Substitutions in a minibinder against a formyl transferase C-terminal domain

The target is a formyl transferase C-terminal domain-containing protein from Bacteroidota, and the sequence used may be just one domain of it. The binding site spans helices and neighboring loops, mixing nonpolar and charged side chains.

Target sequence: MELIQKNEAQPRKQLKTKALKEAPKLTSENTQIDWSLPIDRIDLFIRGLSPFPSAWTLLINSGEEMKVKIFDCAVENADHTEAIGSLFRSKKELKVAVQGGYLYIKVMQLPAKRKMEIAALLNGYEFDTDAKFV

The starting minibinder, 67 residues long: QELGFEEVPPAPEFADDPEYRRLYQEARQAFLAGDYARALAAIRQLIKGYSLGLEYYLFAEYLRAQQ

Structure prediction before any mutation:
């Protein structure tokens, strides 16, 4: 009788261990963009996670910190000395300085908003001159 | 850049699942044969049926982009 109860107790502990090993592999932490990676790896990361679960970054803008999702980008290979994560905008384009060049952000989503093409997003959202991704 | 199949190591938690093994081997064999469409189909079935890591999602996109 004692052996049967010991065996039943051990399966419960083993089952709990199995549940922890089978925890979701896609997490908020591991879907955050690492801007220090080479440009082609960042490009693959953004595209491979689009549209689900999506790649995300923190946007620092005007003293605010926001979690934003990036769904599409384009690579420009270039030499530069800009700080990694620095943002540069024109009227219709937004790009981020990375190792090996710039990534043009094509489709992005602000908190509580629909994902948008960047030209449309820039009509309704202001990036300051010190805006950056982290 | 060119990626190898080592980018998607086997998931040990599914090592004894016969359907996982079949799909994983099909993906590997198709990739090594240069049949990226077949490899992609197998990787997508793995993603659909199993809780897998980021590397499978990235490799699926890599395979799609090669076509």
């Amino acid at each position: 009788m004692e052996l049967i109860q010991k065996n039943e107790a051990q399966p419960r502990k083993q089952l709990k261990t199995k549940a922890l090993k089978e925890a979701p592999k896609l997490t908020s932490e591991n879907t955050q963009i690492d801007w220090s990676l080479p440009i082609d790896r960042i490009d693959l990361f953004i595209r491979g996670l689009s549209p689900f679960p999506s790649a995300w970054t923190l946007l620092i803008n005007s003293g605010e910190e926001m979690k934003v999702k990036i769904f599409d980008c384009a690579v420009e290979n270039a030499d530069h000395t800009e700080a990694i994560g620095s943002l540069f905008r024109s009227k219709k384009e937004l790009k981020v300085a990375v190792q090996g060049g710039y990534l043009y952000i094509k489709v992005m989503q602000l908190p509580a908003k629909r994902k948008m093409e960047i030209a449309a997003l820039l009509n309704g959202y202001e990036f300051d001159t010190d805006a950056k991704f982290v | 850049q060119e990626l190898g199949f080592e980018e998607v190591p086997p998931a040990p938690e599914f090592a004894d699942d016969p359907e996982y093994r079949r799909l994983y081997q099909e993906a590997r064999q198709a990739f090594l044969a240069g049949d990226y469409a077949r490899a992609l189909a197998a990787i997508r079935q793995l993603i659909k049926g199993y809780s897998l890591g980021l590397e499978y999602y990235l490799f699926a996109e890599y395979l799609r982009a090669q076509q």

Nothing here is measured: every structure and outcome is computed. At the start, the binder's third helix lies against target Leu26, Asn30, Leu44, Phe45, Arg47, Gly48 and Leu49, while its N-terminal loop reaches target Arg41 and Lys25. Substitutions are always in the binder, and each mutant is built on and compared with the baseline, the best design so far.

1. The first mutant, p.Phe14Gln, replaces a loop phenylalanine that has no lasting contact with the target. With this substitution, predicted binding comes out much weaker than for the baseline. Gln14 rests against target Glu22 and hydrogen-bonds to it, and binder Leu3 meets target Arg41. However, the binder shifts, its Glu13 loses a salt bridge to target Lys25, and its Leu54 leaves target Asn30. The losses probably outweigh the gains.

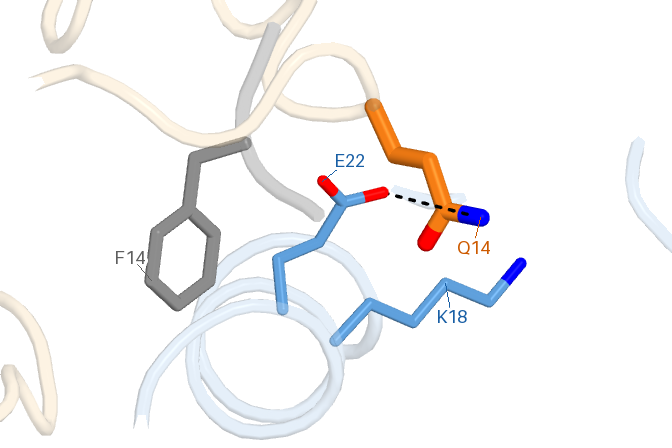
p.Phe14Gln near target Lys18 and Glu22, with the old binder overlaid on the new pose (old side chain gray, new orange, target blue). In every panel, a dashed line is a polar contact in that particular model; a bond that most other predictions lack is treated as absent in the text.

2. In p.Arg28Glu + p.Leu54Ile, the helix 1 arginine has no stable target partner, while the helix 3 leucine touches target Leu26, Asn30 and Leu49. The pair is predicted to be favorable for binding and becomes the baseline. In a shifted pose, Ile54 meets target Leu26, Phe45 and Leu49, and Glu28 remains unengaged. Trading a polar neighbor for an aromatic one may suit isoleucine, and the added negative charge may suit this basic site, but their shares cannot be separated.

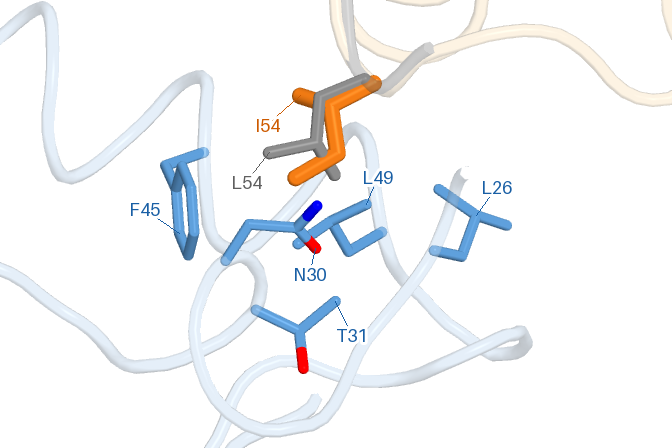
p.Leu54Ile among target Leu26, Asn30, Thr31, Phe45 and Leu49.

3. Next, p.Ile54Tyr changes the residue lying against target Leu26, Phe45 and Leu49. Modelled binding strength seems far lower than for the baseline, and the binder cannot be placed reliably. Tyrosine's large ring and polar hydroxyl probably fit poorly where a compact aliphatic side chain sits.

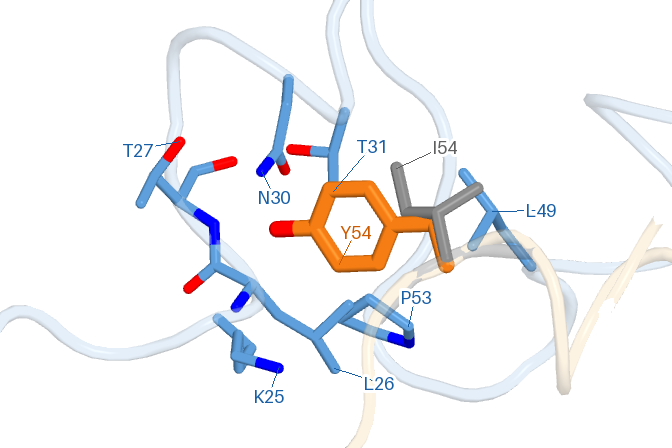
p.Ile54Tyr overlaid on the earlier pose, near target Leu26, Asn30 and Leu49.

4. Two loop positions change in p.Phe14Gln + p.Leu52Val. Phe14 has no regular contact, and Leu52 only grazes target Lys25 and Leu26. Introducing both sharply lowers predicted affinity. Gln14 finds no partner, and Val52 just brushes target Leu26. As the binder moves, its Glu7 loses the salt bridge to target Arg41 and its Leu58 leaves target Leu44 and Gly48, which plausibly explains the drop.

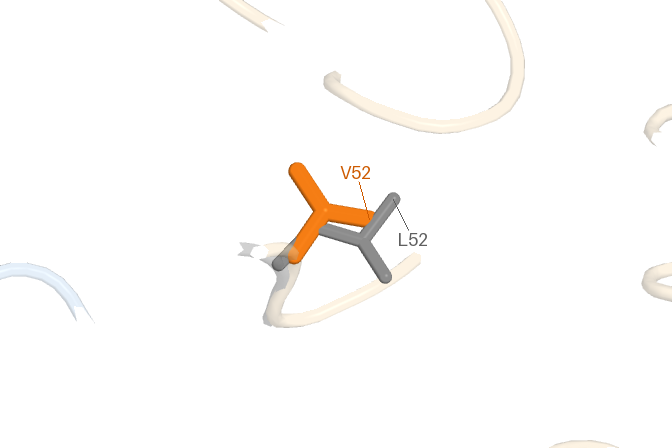
p.Leu52Val, with the old binder overlaid on the new pose and no target residue nearby.

5. The mutant p.Glu2Pro + p.Ile54Glu alters an unengaged loop glutamate and the isoleucine touching target Leu26, Phe45 and Leu49. Computed binding comes out far weaker than for the baseline, with no dependable pose. Burying a carboxylate among nonpolar residues means stripping away its water, a likely cost here, although the proline may contribute.

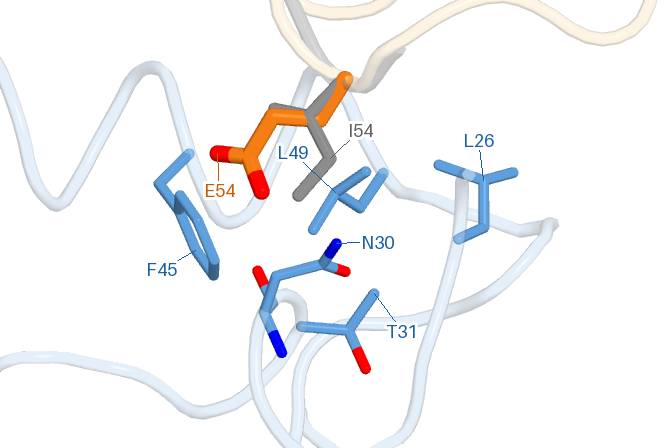
p.Ile54Glu overlaid on the earlier pose, near target Leu26, Phe45 and Leu49.

6. In p.Gly4Thr + p.Gly53Pro, two loop glycines are replaced: Gly4 has no lasting contact, and Gly53 skims target Lys25 and Leu26. The pair is predicted to be strongly unfavorable for binding. The pose shifts, Thr4 gains nothing, and Pro53 skims only target Lys25. Glycine allows backbone angles that other residues resist, so either substitution could strain its loop.

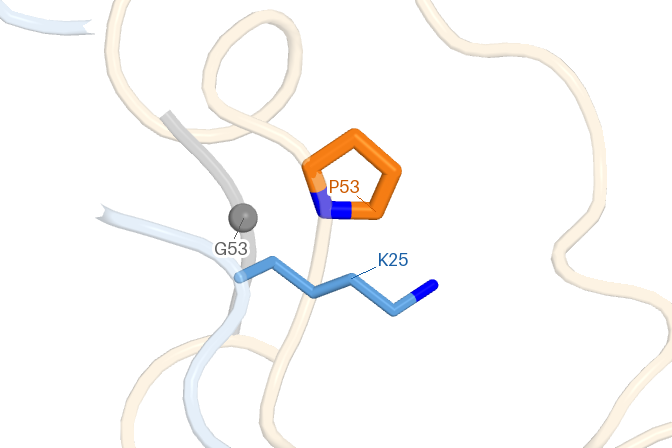
p.Gly53Pro beside target Lys25.

7. The substitution p.Glu7Lys reverses the charge of the loop residue that forms a salt bridge with target Arg41. Predicted binding strength seems far lower than for the baseline, and no clear pose emerges. The likely reason is that an attraction becomes a repulsion between two positive side chains.

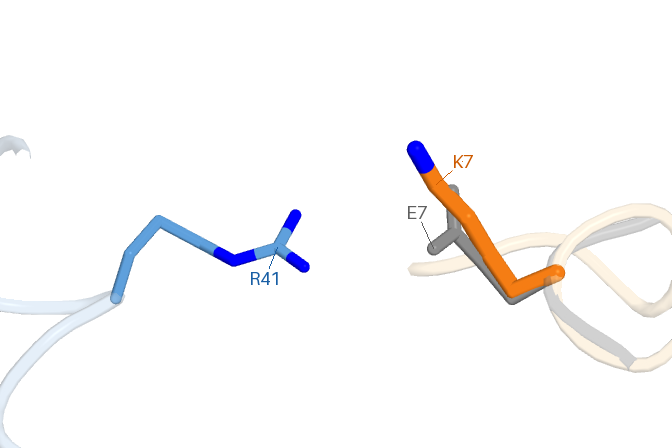
p.Glu7Lys overlaid on the earlier pose, beside target Arg41.

8. In p.Ser51Trp + p.Leu58Val, the loop serine lightly touches target Lys25, and the helix 3 leucine sits against target Leu44, Phe45 and Gly48. Introducing the pair greatly lowers expected affinity and leaves the binder's placement uncertain. Valine is shorter than leucine and less suited to helices, while tryptophan may crowd the loop. Either could be responsible.

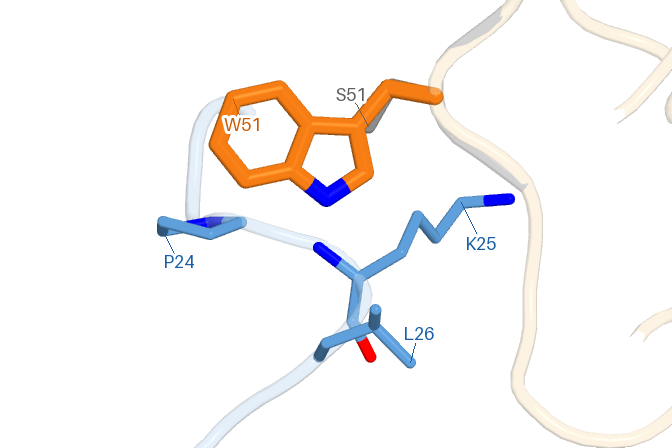
p.Ser51Trp overlaid on the earlier pose, near target Pro24, Lys25 and Leu26.

9. The mutant p.Phe31Tyr adds a hydroxyl to a helix 1 residue without a stable target contact. With it, predicted binding comes out much weaker than for the baseline. The pose shifts, yet Tyr31 has no target partner either, so the contacts do not explain the result. The hydroxyl may disturb the binder's own packing.

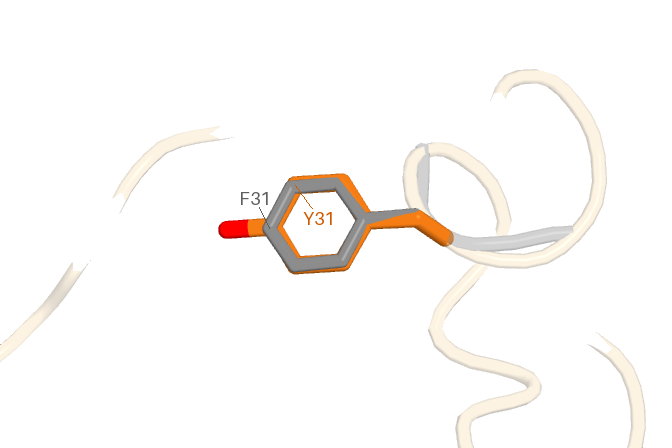
p.Phe31Tyr, with the old binder overlaid on the new pose and no target residue nearby.

10. Both substitutions in p.Ile54Tyr + p.Glu61Leu fall in helix 3. Ile54 contacts target Leu26, Phe45 and Leu49, while Glu61 lies against target Leu44, Arg47 and Gly48. The combination is modelled as highly unfavorable for binding, with no trustworthy pose. Tyrosine does this alone in mutant 3, so the cost of removing the glutamate is unknown.

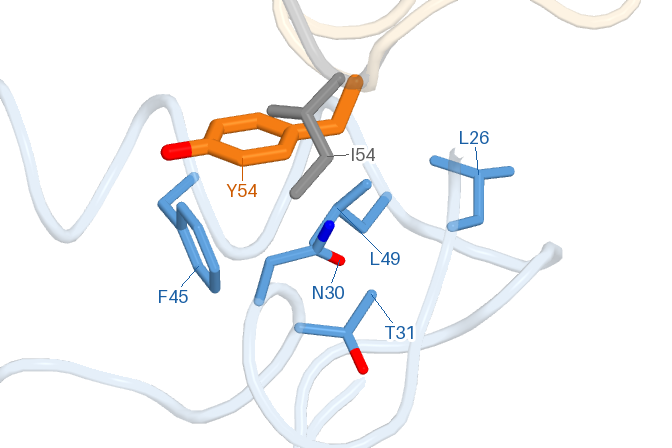
p.Ile54Tyr overlaid on the earlier pose, among target Leu26, Phe45 and Leu49.

11. The mutant p.Leu52Ala + p.Glu61Gly trims the loop leucine grazing target Lys25 and Leu26, and removes the side chain touching target Leu44, Arg47 and Gly48. Its computed binding strength seems far below the baseline's, and its pose is unresolved. Glycine cannot keep the salt bridge to target Arg47 and may loosen the helix, though the alanine could also matter.

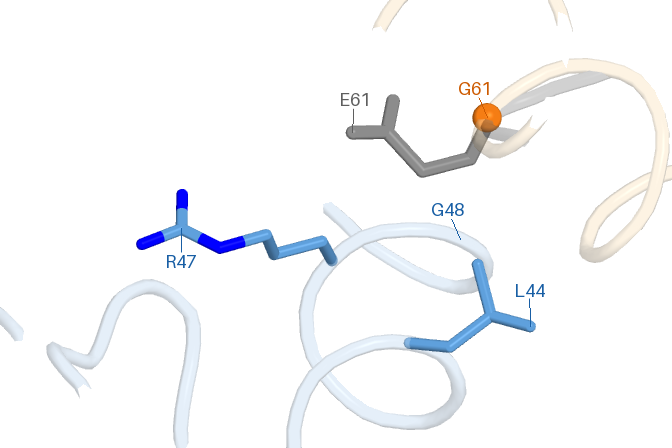
p.Glu61Gly overlaid on the earlier pose, near target Leu44, Arg47 and Gly48.

12. Helix 3 neighbors change in p.Tyr57Glu + p.Leu58Phe. Tyr57 rests on target Leu26, and Leu58 on target Leu44, Phe45 and Gly48. Introducing both steeply lowers predicted affinity. The binder docks differently, with Glu57 forming a salt bridge to target Lys67 and Phe58 against target Lys67, Val68, Lys69 and Pro111. Together, the added charge and bulk probably spoil the match to the original nonpolar surface.

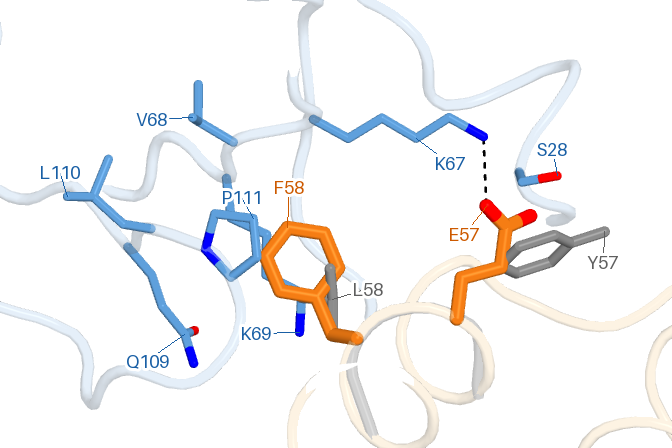
p.Tyr57Glu + p.Leu58Phe near target Lys67, Val68, Lys69 and Pro111, with the old binder overlaid on the new pose.

13. Here p.Phe14Gln is made alone on the baseline carrying Glu28 and Ile54, where the loop phenylalanine has no lasting target contact. With it, predicted binding comes out stronger, and this mutant becomes the baseline. Gln14 has no lasting contact either, so direct contacts do not explain the gain. The contrast with mutant 1 suggests that its effect depends on the rest of the sequence.

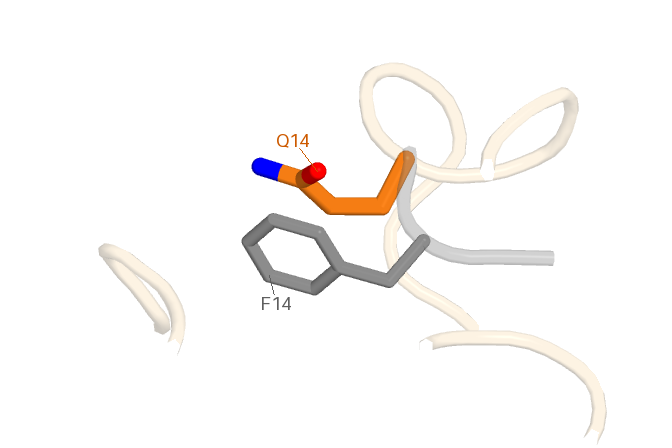
p.Phe14Gln, with no target residue close enough to draw.

14. In p.Gly4Thr + p.Leu52Val, the loop glycine is unengaged and the loop leucine brushes target Lys25 and Leu26. The pair is predicted to be very unfavorable for binding, and no reliable placement is found. Both new side chains branch close to the backbone and might restrict their loops, but neither is tested alone.

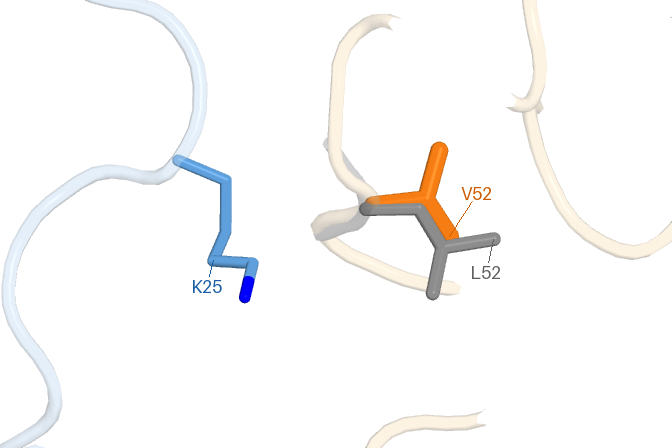
p.Leu52Val overlaid on the earlier pose, beside target Lys25.

15. The mutant p.Glu7Asp + p.Leu52Val shortens two loop residues, one paired with target Arg41 and the other skimming target Lys25 and Leu26. Modelled binding strength seems lower than for the baseline. Val52 keeps those light contacts, but Asp7 loses the salt bridge. Binder Gln1 now touches and hydrogen-bonds to target Arg41, while binder Leu58 leaves target Gly48. Aspartate may have the charge without the reach, though valine could share the cost.

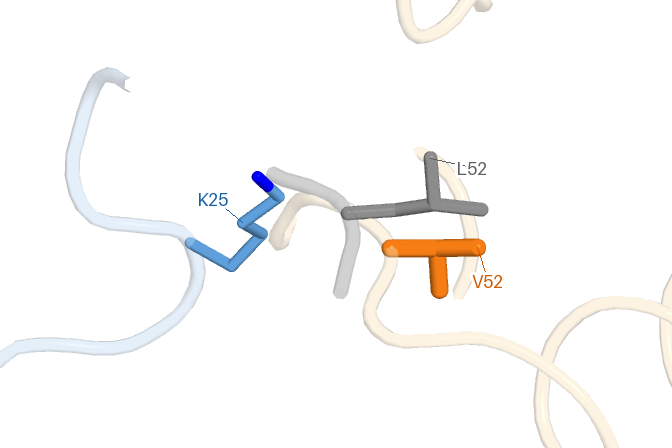
p.Leu52Val beside target Lys25.

16. In p.Leu52Asp + p.Ala65Asp, the loop leucine grazes target Lys25 and Leu26, and the helix 3 alanine just reaches target Arg47. Introducing the two aspartates greatly lowers computed affinity and leaves no convincing pose. Nearby positive charges apparently do not compensate, perhaps because aspartate is a poor helix former and a poor substitute for a nonpolar leucine.

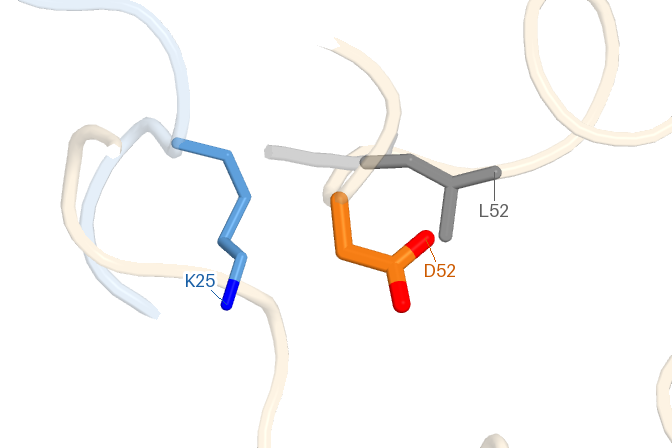
p.Leu52Asp overlaid on the earlier pose, beside target Lys25.

17. The mutant p.Gln29Glu + p.Ile54Glu changes a helix 1 glutamine with no regular target partner and the isoleucine that now rests on target Phe45 and Leu49. Predicted binding comes out far weaker than for the baseline, with an uncertain pose. As in mutant 5, a charge facing nonpolar residues is the likeliest cause, though again it is not isolated.

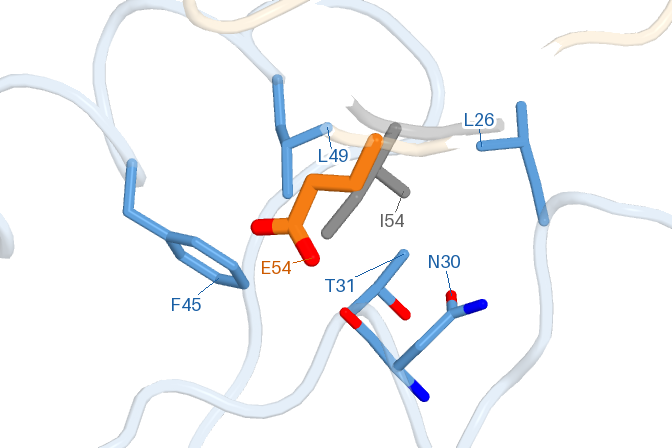
p.Ile54Glu overlaid on the earlier pose, among target Leu26, Phe45 and Leu49.

18. In p.Gly4Thr + p.Ala11Asp, neither original loop residue has a stable target contact. The pair is predicted to be strongly unfavorable for binding. Thr4 stays unengaged and Asp11 forms a salt bridge with target Lys25, but the pose shifts. Target Arg47 loses both its salt bridge with binder Glu61 and its like-charge neighbor, binder Arg64. The new bridge seems not to repay the disturbance to helix 3.

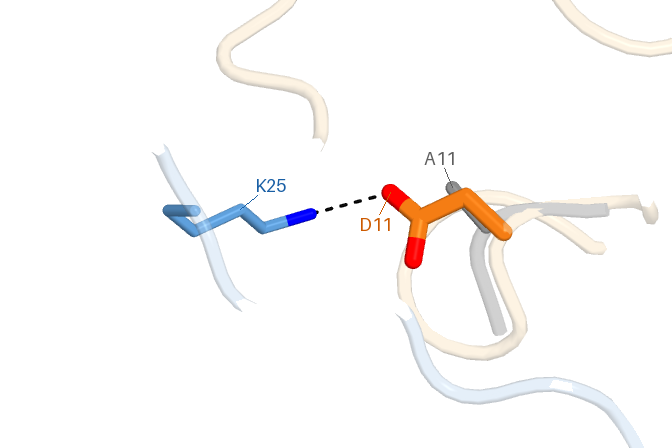
p.Ala11Asp beside target Lys25.

The best design carries p.Phe14Gln + p.Arg28Glu + p.Leu54Ile. It is predicted to bind far more strongly than the start, and its interface is modelled with confidence.

Final sequence: QELGFEEVPPAPEQADDPEYRRLYQEAEQAFLAGDYARALAAIRQLIKGYSLGIEYYLFAEYLRAQQ

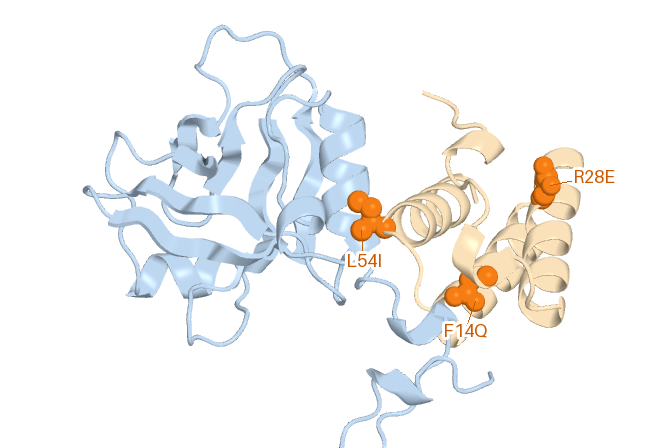
The final complex, with the target pale blue, the binder pale orange and the side chains that differ from the start as orange spheres.

Against this target, the predictions favor a nonpolar helix face flanked by glutamates. Binder Ile54 covers target Phe45 and Leu49, binder Leu58 covers target Leu44, Phe45, Gly48 and Leu49, and binder Tyr57 rests on target Leu26. Medium-sized aliphatic side chains appear to suit positions 54 and 58, with an aromatic ring retained at 57. Around them, binder Glu7, Glu13 and Glu61 form salt bridges with target Arg41, Lys25 and Arg47, respectively, and position 7 seems to need glutamate's length as well as its charge.

The predictions disfavor tyrosine at binder positions 31 and 54 and lysine at 7. Paired substitutions also argue, less directly, against charge at 54 or 57, resizing Leu58, and replacing Glu61, Leu52, Gly4 or Gly53. They favor preserving the existing interface over gaining a contact that displaces it, and position 14 shows why a substitution should be judged in the sequence that will carry it.